The target was a KH domain from rat far upstream element-binding protein 2, and the binder was an antibody Fv.

Target sequence: GGEMTFSIPTHKCGLVIGRGGENVKAINQQTGAFVEISRQLPPNGDPNFKLFVIRGSPQQIDHAKQLI

Starting Fv: VH: EVQLVESGGGLVQPGGSLRLSCAASGYTFSDYAINWVRQAPGKGLEWVGRIIPQYYFDQYSGKFKGRFTISADTSKNTAYLQMNSLRAEDTAVYYCARLPVGDDDDSEVWGQGTLVTVSS VL: DIQMTQSPSSLSASVGDRVTITCRSSQSLLDSDGDNYLEWYQQKPGKAPKLLIYKASNLQSGVPSRFSGSGSGTDFTLTISSLQPEDFATYYCFQHFNDVGTFGQGTKVEIK

Computed backbone of the complex, before any changes:
Amino acid sequence: GGEMTFSIPTHKCGLVIGRGGENVKAINQQTGAFVEISRQLPPNGDPNFKLFVIRGSPQQIDHAKQLI
Amino acid sequence: EVQLVESGGGLVQPGGSLRLSCAASGYTFSDYAINWVRQAPGKGLEWVGRIIPQYYFDQYSGKFKGRFTISADTSKNTAYLQMNSLRAEDTAVYYCARLPVGDDDDSEVWGQGTLVTVSS
Amino acid sequence: DIQMTQSPSSLSASVGDRVTITCRSSQSLLDSDGDNYLEWYQQKPGKAPKLLIYKASNLQSGVPSRFSGSGSGTDFTLTISSLQPEDFATYYCFQHFNDVGTFGQGTKVEIK
Repeated sequence: GGEMTFSIPTHKCGLVIGRGGENVKAINQQTGAFVEISRQLPPNGDPNFKLFVIRGSPQQIDHAKQLI
Repeated sequence: EVQLVESGGGLVQPGGSLRLSCAASGYTFSDYAINWVRQAPGKGLEWVGRIIPQYYFDQYSGKFKGRFTISADTSKNTAYLQMNSLRAEDTAVYYCARLPVGDDDDSEVWGQGTLVTVSS
Repeated sequence: DIQMTQSPSSLSASVGDRVTITCRSSQSLLDSDGDNYLEWYQQKPGKAPKLLIYKASNLQSGVPSRFSGSGSGTDFTLTISSLQPEDFATYYCFQHFNDVGTFGQGTKVEIK
């Protein structure tokens, strides 16, 4: 299926997700995509980054990218 | 009706590892953050970290980053606290809790706690 | 991490007294929407903590109206307007403004 990954600095993840997940919930509802943080470490295992995953159709993924 | 039950506490030697479980029931597990809070005997409360299971968003106090890992299994309605390289100062009662985030004034729930003793 | 400092560390008071406990943060807990991300918890010996006040000033459901919270930014106060015997406990402030929470060190309230 469709999936995209990208890294975000750990200290900025709260801005993307929101305090209770409300920002990501809104993005998922608006686009139909599903955004979450991967359980896997980012490339090179850098703990200062988290790996985000967007799942969906290519159109849903592109829309979620624009809102992030 | 909403319940959180901790388990997995016990006696462990310094340098050892232990995994605590927090079994949740009575609500949609993935919708709410699960916090881990500890309290050493006779001491104050100390926030360890939390996870938002729906998005796997985990965060930690700087004291515990690198030694403790929080995870969740939404198929089992359970959160976990993996503790590695344990030290005597990690001896505490460990609580899991749903704590307020935004405007959810009725979301507060605590477990009864599970005791971890780190001793030779 | 945001530092939280409570004052006093302990106090002794009589039933009926007005009690105030303060909490100061190392940085502002006020967000752009005008909300302060600070809670007050009560804990009795051998029990899990209990939420009293959320977002600095909102009384949690089921909590007696003698409890109130005030303050904004970096300075916050919990007030018990008329201390009752069941209020003998330790009180904690808790901030969660950023993604990392912090409890204050606690204030033990003893009944004379």

The site ran from a helical patch (Cys13, Gly14, Ile17) through the Arg19–Gly20–Gly21 loop to Val24 and Lys25, beside strand residues Phe34 to Ile37, with Arg39 and Lys50 nearby. H: and L: mark heavy- and light-chain residues, unprefixed residues are the target's, and numbering is sequential along each chain.

All structures and binding outcomes here were computed, and none was measured. Each candidate was built on and compared with the template, the best design up to that point.

## Candidate 1

H:Y56F+L:F97H was called worse for predicted binding. In the template, H:Tyr56 in CDR-H2 packed against Arg39, and the backbone of L:Phe97 in CDR-L3 hydrogen-bonded to Arg19. The candidate lost a hydroxyl and gained a polar ring, but could not be placed reliably, and neither substitution could be singled out.

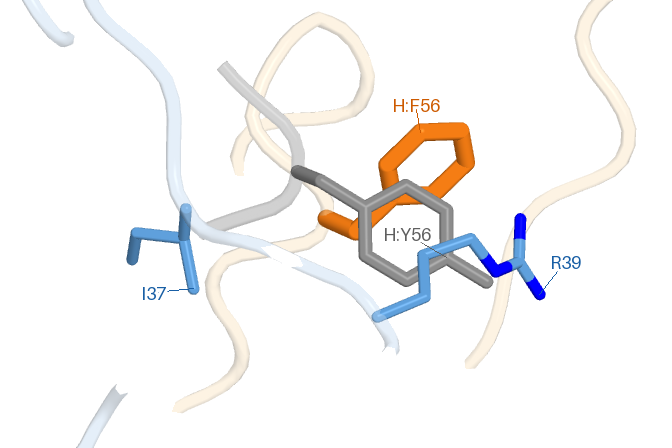
H:Y56F near Ile37 and Arg39, with the old side chain gray, the new one orange and target residues blue. Dashes in these pictures mark polar contacts in a single prediction; the discussion ignores those that don't recur across predictions.

## Candidate 2

With H:F57V, predicted binding went down sharply. H:Phe57 in CDR-H2 had rested against Cys13, Gly14, Ile17, Ile37 and Lys50. No dependable pose emerged with valine, which was probably too short to span this largely nonpolar patch.

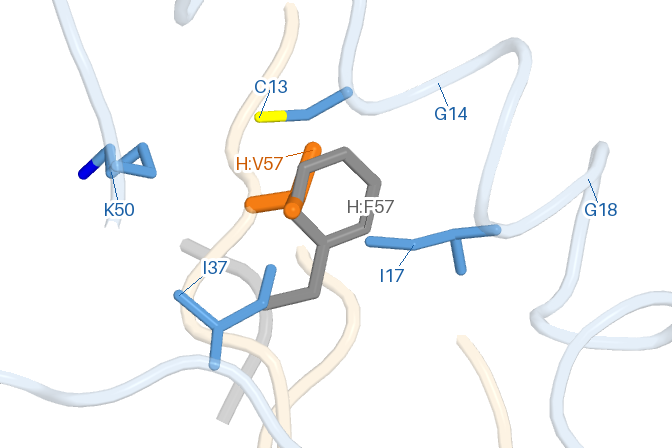
H:F57V with Cys13, Gly14, Ile17, Ile37 and Lys50.

## Candidate 3

H:Y56Q+L:D99Y yielded a binder predicted to grip less firmly than the template. It removed the ring that lay against Arg39 and put a bulky one in CDR-L3, where L:Asp99 had only grazed Gly14. The pose was uncertain, and either change could have been responsible.

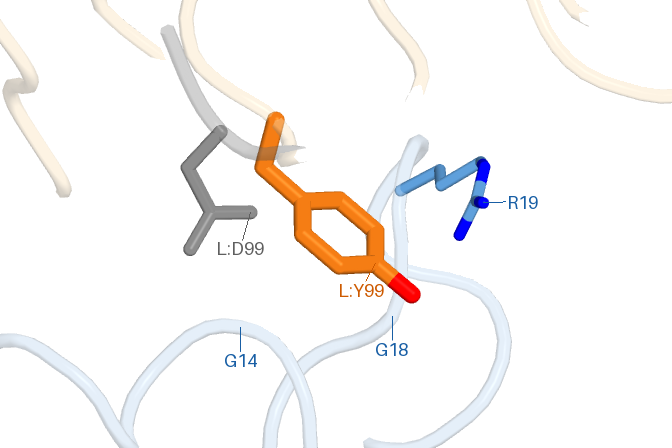
L:D99Y, laid onto the template's pose, near Gly14, Gly18 and Arg19.

## Candidate 4

Under H:I52D+H:Q54M, modelled binding was far worse. In CDR-H2, H:Ile52 had packed on Gly20, while H:Gln54 brushed Phe34 and Glu36. Burying a charge against the glycine loop may have been costly, but the paired changes and unresolved pose left the cause open.

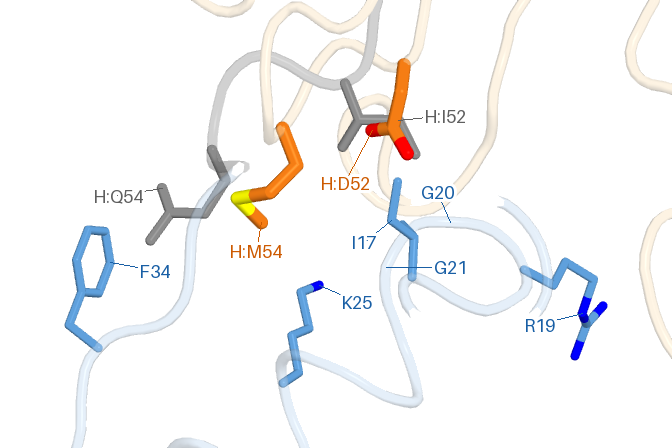
H:I52D+H:Q54M with Ile17, Arg19, Gly20, Gly21, Lys25 and Phe34.

## Candidate 5

Predicted affinity following H:D58W turned out much lower. H:Asp58 in CDR-H2 had held Lys50 through a salt bridge and a backbone hydrogen bond. Tryptophan gave no trustworthy pose, plausibly because it added bulk while removing the lysine's charge partner.

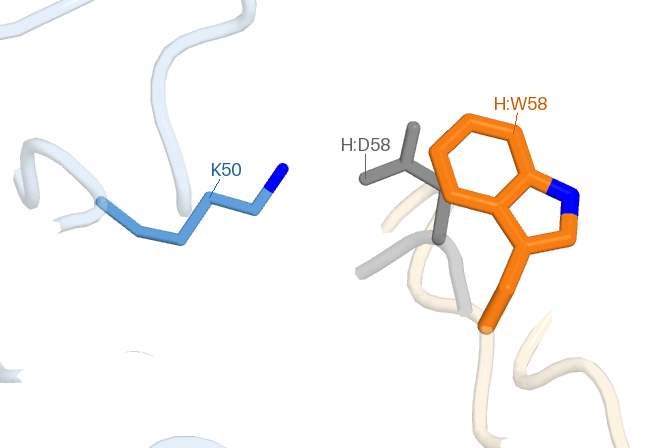
H:D58W beside Lys50.

## Candidate 6

For H:Y55W+H:F57T, computed binding deteriorated steeply. H:Tyr55 in CDR-H2 had packed on Gly21, Val24 and Lys25, its backbone hydrogen-bonding to that of Ile37. The candidate had no settled pose. Losing the H:Phe57 ring might have sufficed, as with valine, so the tryptophan could not be judged separately.

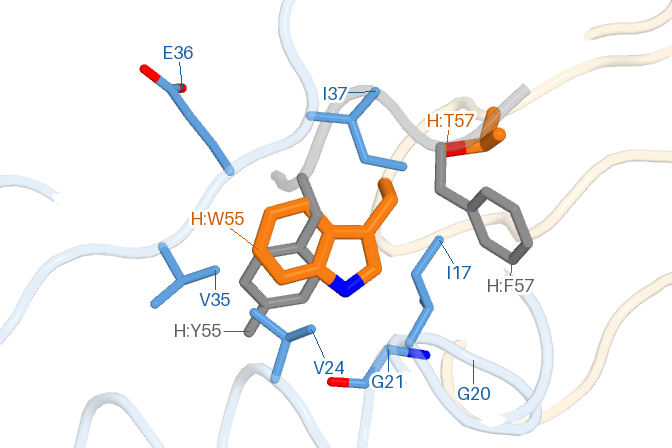
H:Y55W+H:F57T with Ile17, Gly21, Val24 and Ile37.

## Candidate 7

H:A33Y+L:D31Y was called better for predicted binding. In CDR-H1, H:Ala33 had made no steady contact, whereas H:Tyr33 just reached Arg19. In CDR-L1, L:Asp31 had grazed Arg19, and L:Tyr31 now packed against it. L:His96 gained hydrogen bonds to the same arginine, while H:Arg50 lost its bond to the Arg19 backbone and H:Ile52 left Gly20.

Aromatic rings suit arginine's flat, charged end, so a closer enclosure of Arg19 may have outweighed those losses. Both substitutions entered the template, their separate contributions unknown.

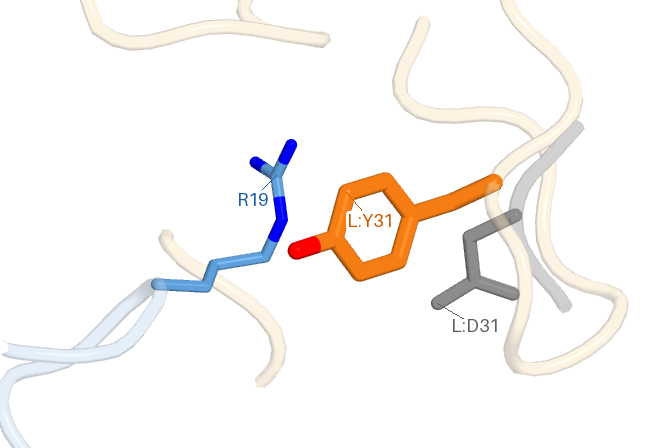
L:D31Y beside Arg19.

## Candidate 8

With H:Y56G, predicted binding went down. Packing on Arg39 dwindled to glancing contact with Ile37 and Arg39. This substitution isolated the position and suggested that the tyrosine side chain was useful, consistent with the earlier phenylalanine and glutamine candidates.

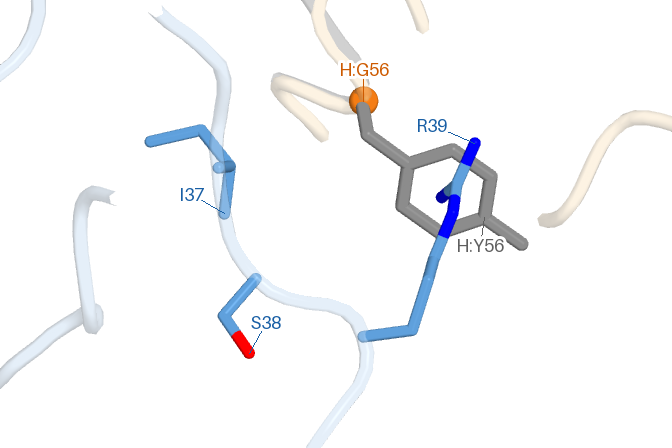
H:Y56G near Ile37, Ser38 and Arg39.

## Candidate 9

H:P53R+L:F97L yielded a binder expected to hold the target less firmly. H:Pro53 in CDR-H2 had skimmed Arg39, but H:Arg53 found no steady partner. L:Leu97 kept the backbone bond to Arg19. H:Tyr33 gained packing on Arg19 and Gly20 and a bond to the Gly18 backbone, while H:Tyr55 lost Gly21 and L:Asp99 lost a bond to the Gly14 backbone. This mixed exchange did not clearly explain the decline.

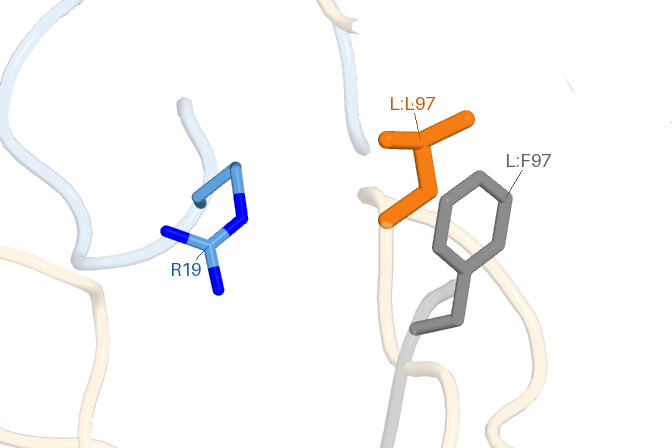
L:F97L beside Arg19.

## Candidate 10

Under L:H96Y, modelled binding was much worse. L:His96 in CDR-L3 had hydrogen-bonded to Arg19 through both backbone and side chain. The tyrosine variant could not be positioned with confidence; its longer ring probably did not fit that bonding geometry.

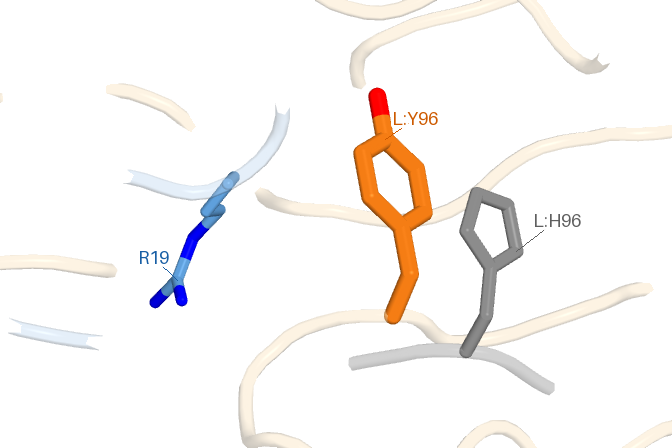
L:H96Y beside Arg19.

## Candidate 11

Predicted affinity following L:Y37F turned out far lower, with no reliable pose. L:Tyr37 in CDR-L1 had packed on Arg19. Only the hydroxyl was removed, so it apparently mattered, although the template's contacts did not show why.

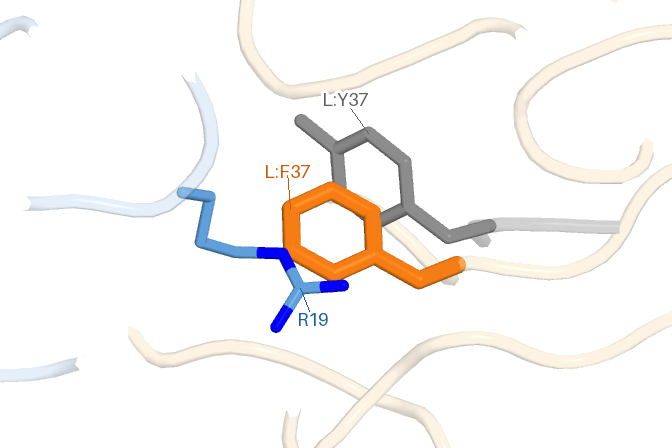
L:Y37F beside Arg19.

## Candidate 12

For H:R50F+L:Y37D, computed binding deteriorated greatly. H:Arg50 in CDR-H2 had by then only brushed Arg19, while L:Tyr37 packed against it. Aspartate offered the arginine an opposite charge, yet no convincing pose formed. Losing the tyrosine again was a plausible cause, though H:Phe50 may have contributed.

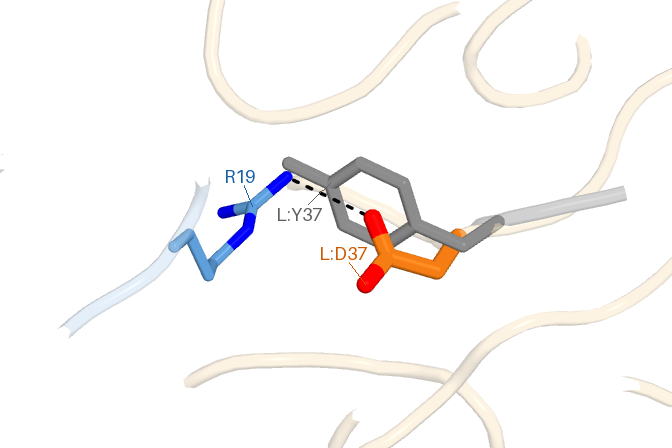
L:Y37D beside Arg19.

## Candidate 13

H:Y33K was called far worse for predicted binding, and its placement was unresolved. H:Tyr33 had touched Arg19 only lightly. Its ring may have shaped the site more than that contact implied, and lysine may also have repelled the arginine.

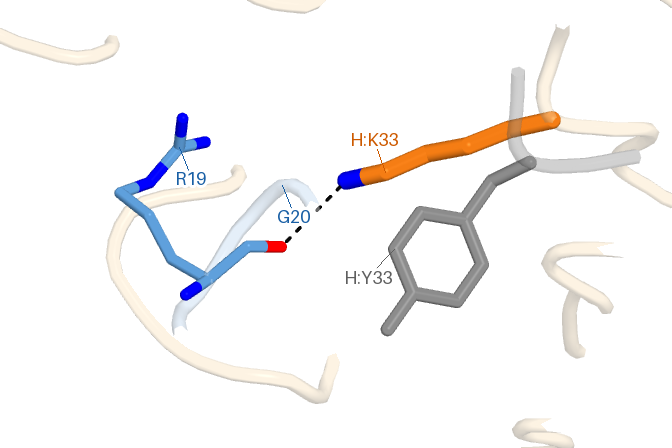
H:Y33K near Arg19 and Gly20.

## Candidate 14

With H:Y55F+L:D99N, predicted binding fell sharply. H:Tyr55, lying against Gly21, Val24 and Lys25, lost its hydroxyl, and L:Asp99, bonded to the Gly14 backbone, lost its charge. Asparagine might have accepted that bond less well, but without a credible pose or a single substitution the cause stayed uncertain.

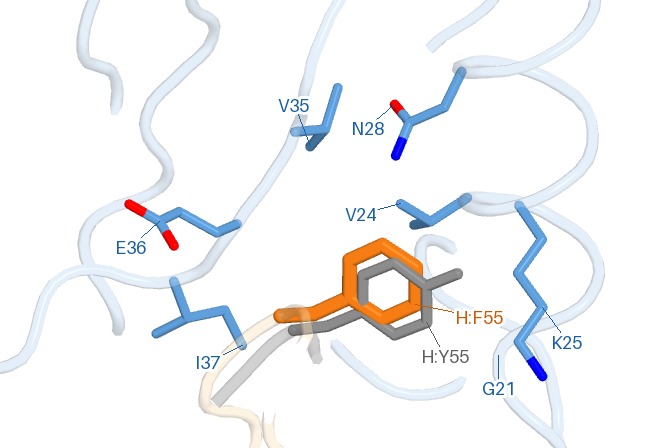
H:Y55F with Gly21, Val24, Lys25 and Ile37.

## Candidate 15

H:D103R yielded a binder predicted to grip more firmly. H:Asp103 in CDR-H3 had lacked steady target contact, whereas H:Arg103 packed on Gly20 and hydrogen-bonded to its backbone. Glycine leaves the main chain accessible, which probably suited a long hydrogen-bond donor. The substitution was carried into the template.

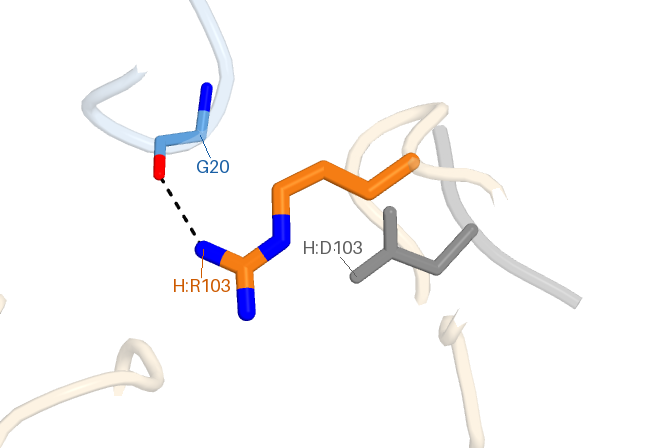
H:D103R beside Gly20.

## Candidate 16

Under H:Y55P+H:V101T, modelled binding was better. H:Pro55 gave up the tyrosine's contacts with Gly21 and Lys25, kept Val24 and the backbone bond to Ile37, and added packing on Ile17, Glu36 and Ile37. In CDR-H3, H:Thr101 retained valine's backbone bond to Arg19 and packing on Gly20, but no longer packed on Arg19.

Elsewhere, H:Asp31 gained contact with Lys25 and H:Tyr33 with Gly20, while H:Phe57 left Gly14 and H:Asp58 lost its backbone bond to Lys50. Compact proline may have seated the loop closer to the strand, though the gain belonged to the pair. Both joined the template.

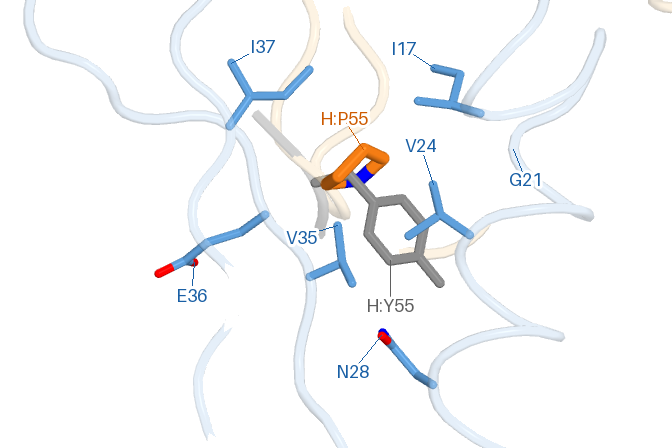
H:Y55P with Ile17, Val24, Glu36 and Ile37.

## Candidate 17

Predicted affinity following H:Y33V turned out much lower. Valine still packed on Gly20, but H:Pro55 lost its backbone bond to Ile37, H:Asp31 left Lys25 and H:Thr101 left Gly20. New hydrogen bonds from H:Ser30 to Lys25 and from H:Arg50 to the Arg19 backbone, with H:Ile52 packing on Ile17, apparently did not compensate. The tyrosine's bulk may have kept the neighbouring loops aligned.

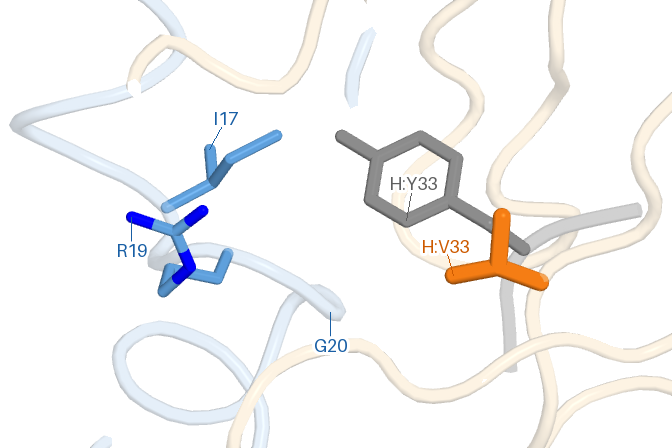
H:Y33V near Ile17, Arg19 and Gly20.

## The resulting design

Candidate 16 was the best overall, carrying H:A33Y+H:Y55P+H:V101T+H:D103R+L:D31Y. It was predicted to bind far better than the starting Fv, with a confidently modelled interface.

Final Fv: VH: EVQLVESGGGLVQPGGSLRLSCAASGYTFSDYYINWVRQAPGKGLEWVGRIIPQPYFDQYSGKFKGRFTISADTSKNTAYLQMNSLRAEDTAVYYCARLPTGRDDDSEVWGQGTLVTVSS VL: DIQMTQSPSSLSASVGDRVTITCRSSQSLLYSDGDNYLEWYQQKPGKAPKLLIYKASNLQSGVPSRFSGSGSGTDFTLTISSLQPEDFATYYCFQHFNDVGTFGQGTKVEIK

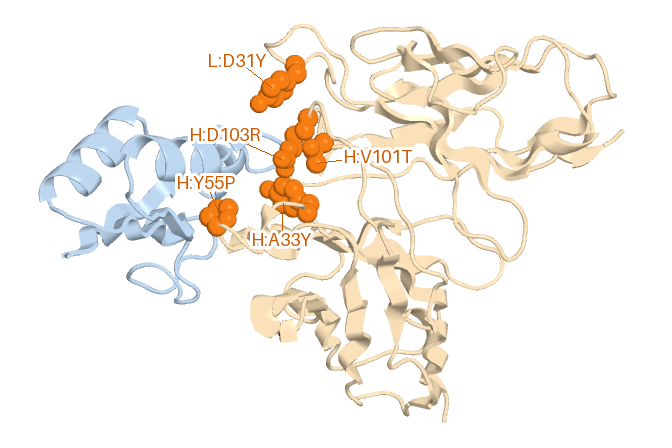
The final complex, with the target pale blue, the binder pale orange and side chains that differ from the start as orange spheres.

## What the target wanted

The predictions favored enclosing Arg19 with tyrosines at L:31 and L:37, histidine at L:96, and backbone hydrogen bonds from L:Phe97 and H:Thr101. At neighbouring Gly20, they favored the ring of H:Tyr33 and the long donor side chain of H:Arg103.

Along the helix and strand, they favored H:Phe57 on the nonpolar patch around Ile17 and Ile37, H:Tyr56 against Arg39, and backbone pairing of H:55 with Ile37. Proline served there, though it was tested only alongside H:Thr101. Aspartates completed the modelled interface, with H:Asp58 bridging to Lys50, H:Asp31 bridging to Lys25, and L:Asp99 bonding to the Gly14 backbone.

They disfavored shrinking the aromatics at H:33, H:56 or H:57, putting lysine at H:33, and trading H:Asp58 for a bulky neutral residue. Around Arg19, even modest changes were best avoided: removing the L:Tyr37 hydroxyl or enlarging L:His96 to tyrosine each brought a large predicted loss.